Editing a nanobody against RecX

The target is RecX from Pseudomonadota, a regulator of the recombination protein RecA. The site is a mostly helical, arginine-rich surface with some hydrophobic side chains.

Target sequence, possibly a single domain: MSQAPSLRARALRYLARREHTRAELENKLSGQTEDESELAAVLDDLARSGFLSDQRALENMINAHRGKRGAARIVHNLRNKGVGEELITAALPGLKAGETDAARNVWQRKFGALPHNASERARQMRFLQNRGFDFETIRIVLRDAEAKR

Starting nanobody: QVQLQESGGGLVQAGGSLRLSCAASGGDTNFFAMAWFRQAPGKAREFAAGILVEEGVTDYEDSVKGRFTISRDNAKNTMYLQMNSLKPEDTAVYYCAATYDPNKHVLRRESNFDYWGKGTQVTVSS

The predicted pose of the binder on its target:
Amino acid sequence: MSQAPSLRARALRYLARREHTRAELENKLSGQTEDESELAAVLDDLARSGFLSDQRALENMINAHRGKRGAARIVHNLRNKGVGEELITAALPGLKAGETDAARNVWQRKFGALPHNASERARQMRFLQNRGFDFETIRIVLRDAEAKR
Amino acid sequence: QVQLQESGGGLVQAGGSLRLSCAASGGDTNFFAMAWFRQAPGKAREFAAGILVEEGVTDYEDSVKGRFTISRDNAKNTMYLQMNSLKPEDTAVYYCAATYDPNKHVLRRESNFDYWGKGTQVTVSS
């Protein structure tokens, strides 16, 4: 009879498709084993071997959102994937440093023109807020665009 | 420097089968990961199938899963792509690709592969 793939083989199938956090793999694999010690040992070995890295998973998620999303959305996604607060805190300076430029680029691509009335201004601000940019960043982008007029 | 050479392409009727080969020579053939990518006319090159060589773990693009099988013969330093139930949509130039870098385990990521063959044409007629 064919045997079910080992936990290690199943974990490697996920990792072959993309980077994963440890927590993501724990969640995906916990329902397929009753032995949490065996799962932990497999994930420890994969981390030691270089297949599993929360830092690389974090970097990939940040890169996927770079220029497209604000820091709040990115941090929310990282937390949902179980990335530790120490790694998130270490990434914050880079996320915040690029946030205004990202917001300006998103605004330019979507709208490219200053709002003509208060209703349109509110609409443009809501769009940027939904992308995860904070209110202060959004105000700076619109203010700078008005100054260039 | 290692060279990759594809073979086994050609013209086949829909529903037919082909087996592509990728032979490695001229250098270290002990790759960490290998893959097949394909480029249909007017489209970007896309992942078809890949393998982590030592672990034997495979991955397939959804549209070929169940029809294509990637494998490797370590003694011959040759990777194969068995393509069954071929469709006109499978018409493309097929490239084999490889890397030695154990940190490049994501098979679908084209930029993870450092060495590329020149490609072999597969044409599937209706």

Numbering runs sequentially along each chain, not by an antibody scheme. Every structure and outcome here is computed, not measured. Each candidate edits the nanobody and is compared with the reference, the best design so far.

1. Problem: What does changing valine 57 to serine in CDR2 do? Solution: The candidate is predicted to bind far worse. Val57 packs against the target's Leu12 and Arg13, whereas with serine no reliable binding pose emerges. The starting design may depend on that nonpolar contact.

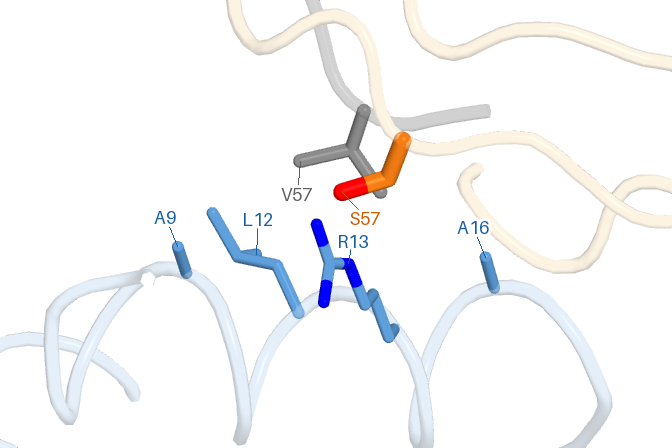
Valine 57 to serine near target Leu12 and Arg13, with the old side chain gray, the new orange and target residues blue. Each close-up shows one of several predicted models, with close polar atoms joined by dashes; only those that persist from model to model count as bonds in the text.

2. Problem: How does phenylalanine 113 to tyrosine in CDR3 fare? Solution: It comes out level in the prediction and is not kept. Neither ring makes lasting contact with RecX, so the added hydroxyl presumably has little to act on.

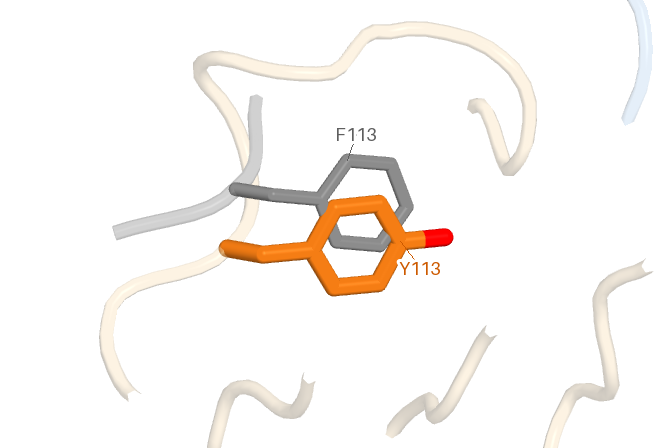
Phenylalanine 113 to tyrosine, with no target residue near enough to draw.

3. Problem: What follows from glutamate 55 to glutamine, histidine 105 to phenylalanine and leucine 107 to aspartate? Solution: The candidate is far inferior by the score, and its placement is uncertain. In the reference, Glu55 lies against target Leu12 and Leu107 against Ala16, while His105 hydrogen-bonds to target Glu19 and the Phe51 backbone. Phenylalanine cannot make those side-chain bonds, and aspartate suits a nonpolar contact poorly, but no single edit can be blamed.

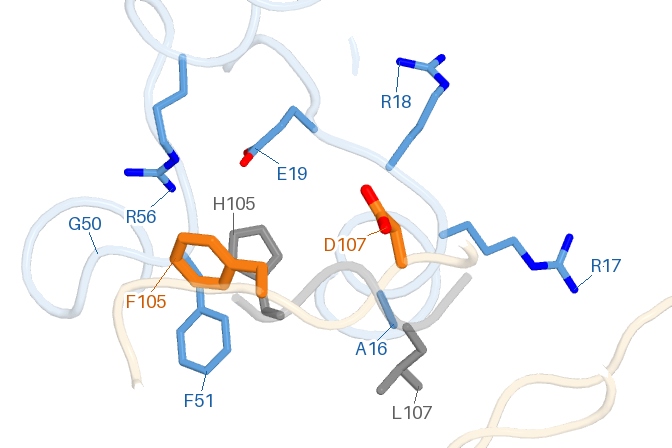
Histidine 105 to phenylalanine and leucine 107 to aspartate, laid onto the reference pose near target Ala16, Glu19 and Phe51.

4. Problem: What about valine 57 to glutamine, aspartate 59 to glutamate and leucine 107 to phenylalanine? Solution: Together they are expected to hurt greatly. No dependable pose remains to show whether glutamate keeps Asp59's salt bridge with target Arg17. All three side chains grow, so crowding is plausible.

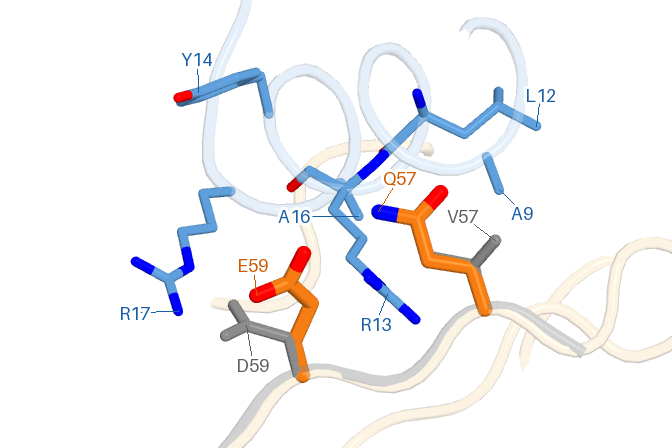
Valine 57 to glutamine and aspartate 59 to glutamate, laid onto the reference pose near target Leu12, Arg13 and Arg17.

5. Problem: Where does glutamate 55 to threonine leave the design? Solution: It comes out behind in the prediction. Glu55 rests on target Leu12, while the threonine version has no clear docking position. Losing a negative charge near target Arg8 may be the cost.

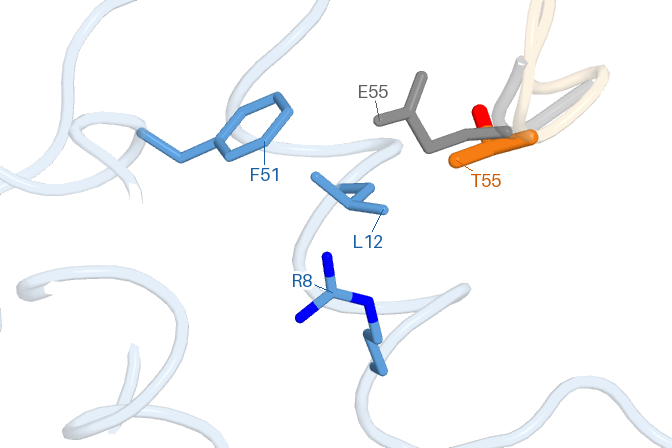
Glutamate 55 to threonine near target Arg8 and Leu12.

6. Problem: What is the effect of asparagine 103 to proline, leucine 107 to methionine and arginine 108 to valine, all in CDR3? Solution: The candidate is predicted to bind worse, with an unsettled pose. In the reference, Asn103 grazes target Gly50 and Arg56, Leu107 holds Ala16 through packing and a backbone hydrogen bond, and Arg108 sits near the like-charged Arg17. Any relief from removing that charge may be outweighed by a stiffer loop or altered packing.

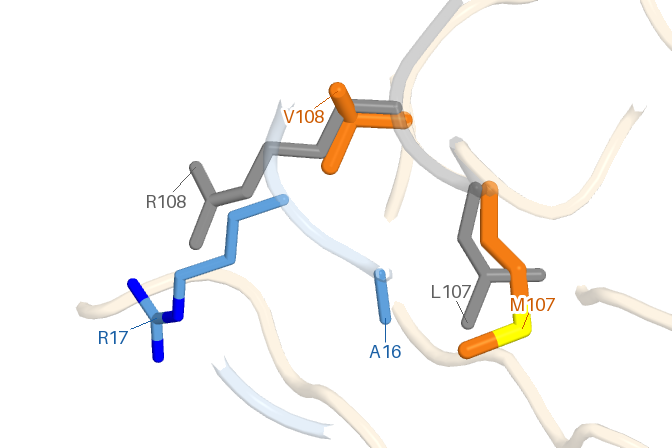
Leucine 107 to methionine and arginine 108 to valine near target Ala16 and Arg17.

7. Problem: Does leucine 52 to isoleucine in CDR2 matter? Solution: It is inferior by the score. Leu52 only brushes target Ala16 and Phe51, whereas Ile52 packs against Phe51. The contacts do not explain the loss.

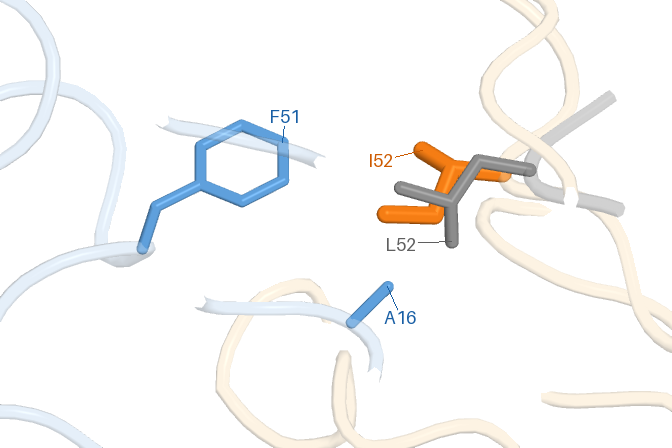
Leucine 52 to isoleucine near target Ala16 and Phe51.

8. Problem: What happens with asparagine 103 to arginine alone? Solution: The candidate is predicted to bind better and becomes the reference. Where asparagine hardly reaches target Gly50 and Arg56, arginine packs against Arg56, and the binder's Leu52 now meets target Leu12. Arginines can lie alongside each other despite their charge, so the added reach probably helps.

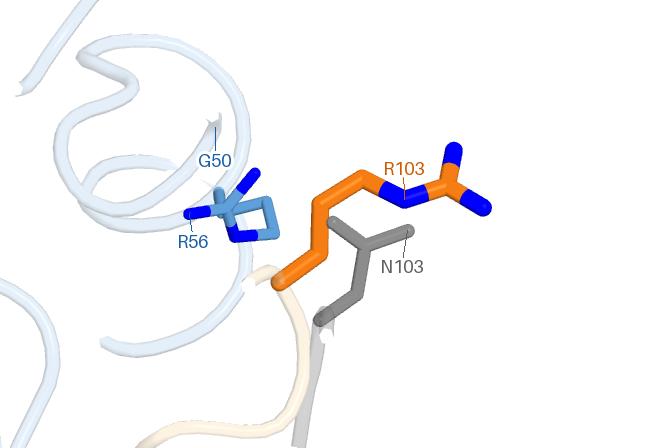
Asparagine 103 to arginine near target Gly50 and Arg56.

9. Problem: How does glutamate 55 to aspartate compare? Solution: The prediction is essentially unchanged, and the reference stays. Glu55 now forms a salt bridge with target Arg8 and packs on Leu12, and aspartate does both too. Charge seems to matter more here than length.

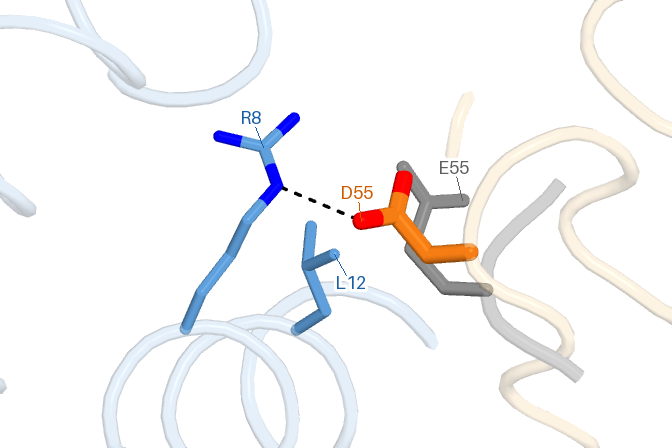
Glutamate 55 to aspartate near target Arg8 and Leu12.

10. Problem: What does valine 57 to methionine bring? Solution: It comes out far behind in the prediction. Valine's fit against target Leu12 and Arg13 gives way to an unreliable pose. Methionine is also nonpolar, so its length may be the difficulty.

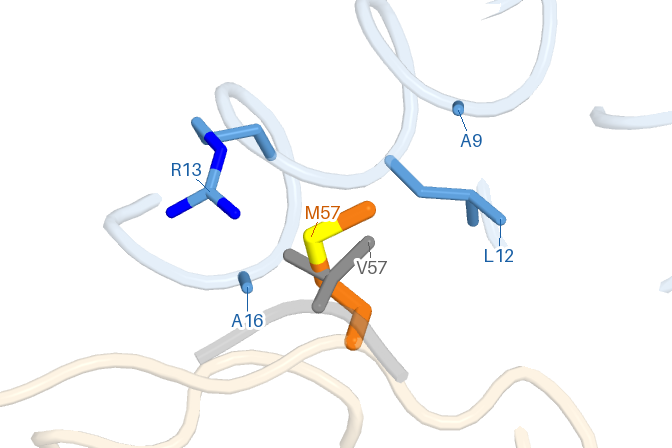
Valine 57 to methionine near target Leu12 and Arg13.

11. Problem: And valine 106 to serine in CDR3? Solution: This edit is expected to hurt severely. Val106 lies against target Arg18 and Glu19, and with serine the complex cannot be placed with confidence. Even charged residues have nonpolar stems, which valine probably covers better.

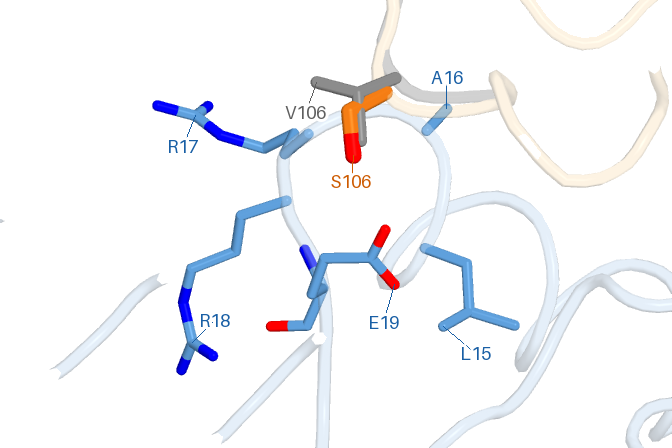
Valine 106 to serine near target Arg18 and Glu19.

12. Problem: What comes of leucine 52 to aspartate, proline 102 to arginine and arginine 103 to valine? Solution: The candidate is predicted to bind much worse and finds no convincing pose. The edits replace the residues that pack on target Leu12 and Arg56, plus a proline skimming Ser49, Gly50 and Phe51. A charge beside Leu12, a looser loop or lost reach could each contribute.

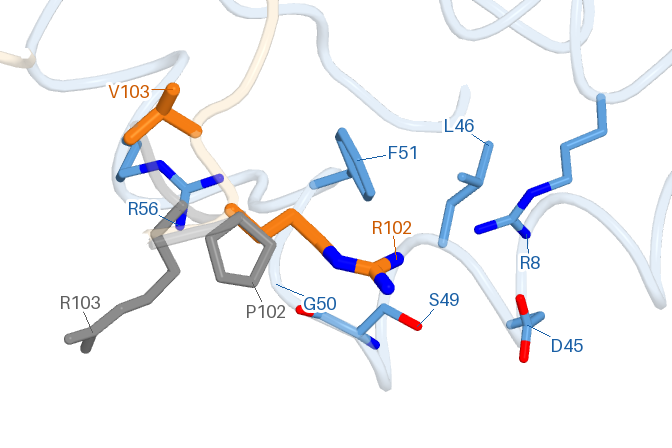
Proline 102 to arginine and arginine 103 to valine, laid onto the reference pose near target Ser49, Phe51 and Arg56.

13. Problem: What does arginine 108 to aspartate do? Solution: It is superior by the score and is carried forward. Arg108 sits close to target Arg17, while Asp108 makes no steady contact, so the gain likely reflects relieved repulsion. Elsewhere, the binder's Leu52 gains packing on target Ala16, Val57 on Ala9, and Glu54 forms a salt bridge with Arg8.

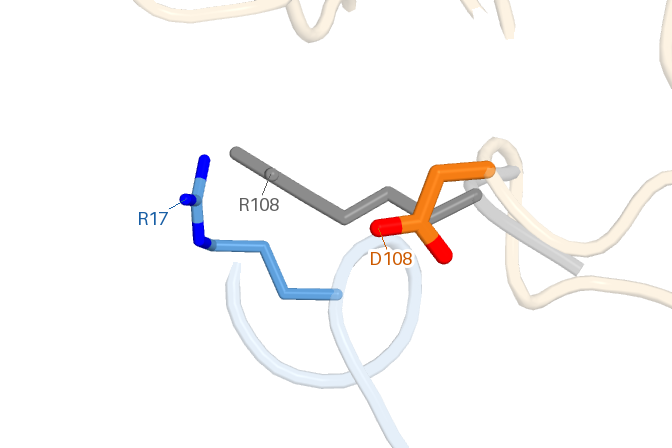
Arginine 108 to aspartate near target Arg17.

14. Problem: How do phenylalanine 32 to isoleucine in CDR1, glutamate 55 to aspartate and valine 57 to serine fare together? Solution: The candidate comes out ahead in the prediction and becomes the reference. Ile32 keeps the contact with target Phe51. Asp55 keeps Ala9 and Leu12 but leaves Arg8, and Ser57 keeps Arg13 but leaves Ala9 and Leu12. The binder's Thr58 gains a backbone hydrogen bond to target Arg17, and its Lys65 no longer crowds that positive charge. Smaller side chains may let CDR2 settle differently, though no edit earns the credit alone. Serine's poor showing in candidate 1 evidently depends on context.

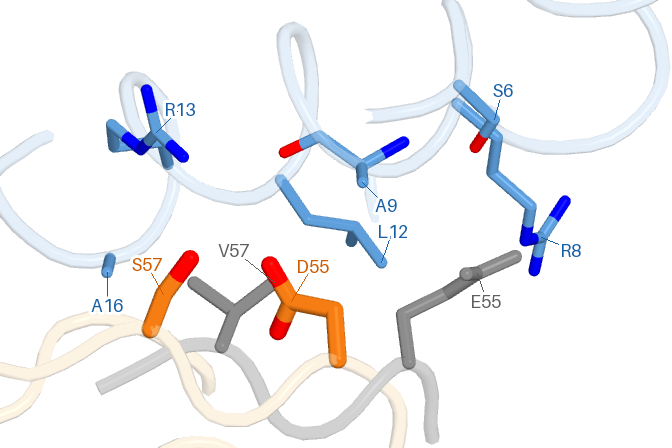
Glutamate 55 to aspartate and valine 57 to serine near target Ala9, Leu12 and Arg13.

15. Problem: What results from leucine 52 to arginine, serine 57 to arginine and leucine 107 to phenylalanine? Solution: The candidate is far inferior by the score and has no trustworthy pose. The original residues fit against target Leu12, Arg13 and Ala16. Extra bulk and positive charge probably suit this arginine-rich helix poorly.

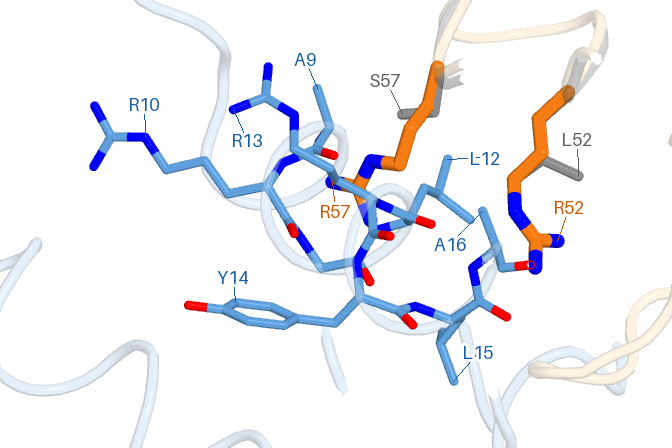
Leucine 52 and serine 57 to arginine, laid onto the reference pose near target Leu12, Arg13 and Ala16.

16. Problem: What about isoleucine 32 to phenylalanine, leucine 52 to isoleucine and proline 102 to threonine? Solution: Predicted binding is far worse, and the pose is doubtful. In the reference, Ile32 and Pro102 meet target Phe51, and Leu52 covers Leu12 and Ala16. Isoleucine 52 is also unfavorable alone in candidate 7, but the three effects cannot be separated here.

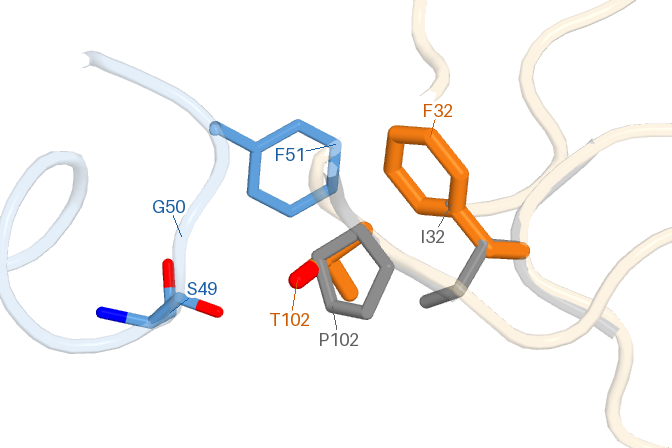
Isoleucine 32 to phenylalanine and proline 102 to threonine, laid onto the reference pose near target Ser49, Gly50 and Phe51.

The best design is candidate 14, which carries Ile32, Asp55, Ser57, Arg103 and Asp108. It is predicted to bind far better than the start, with a confidently modelled interface.

Final nanobody: QVQLQESGGGLVQAGGSLRLSCAASGGDTNFIAMAWFRQAPGKAREFAAGILVEDGSTDYEDSVKGRFTISRDNAKNTMYLQMNSLKPEDTAVYYCAATYDPRKHVLDRESNFDYWGKGTQVTVSS

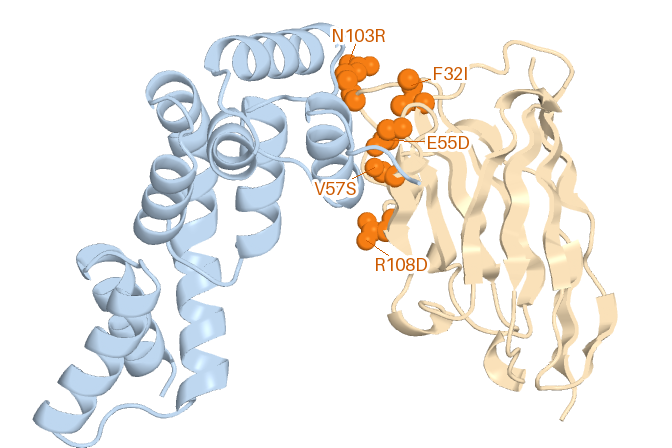
The final complex, with the target pale blue, the binder pale orange and the changed side chains as orange spheres.

The predictions favor a binder that answers RecX's arginines with acids and covers the nonpolar surface between them. In CDR2, Glu54 and Asp59 pair with target Arg8 and Arg17, and Leu52 covers Leu12 and Ala16. Position 55 does best with either acid, and 57 with a small side chain, valine or serine depending on context. Ile32 and Pro102 pack on target Phe51. In CDR3, the predictions favor a long arginine at 103 against target Arg56, a hydrogen-bonding histidine at 105 for Glu19 and the nearby backbone, and nonpolar Val106 and Leu107 against Arg18 and Ala16. The binder's Arg109 adds a hydrogen bond to target Asn60. They disfavor a positive charge at 108 near target Arg17, long side chains at 57, serine at 106 and isoleucine at 52. Every replacement of Leu107 also loses, though always alongside other edits.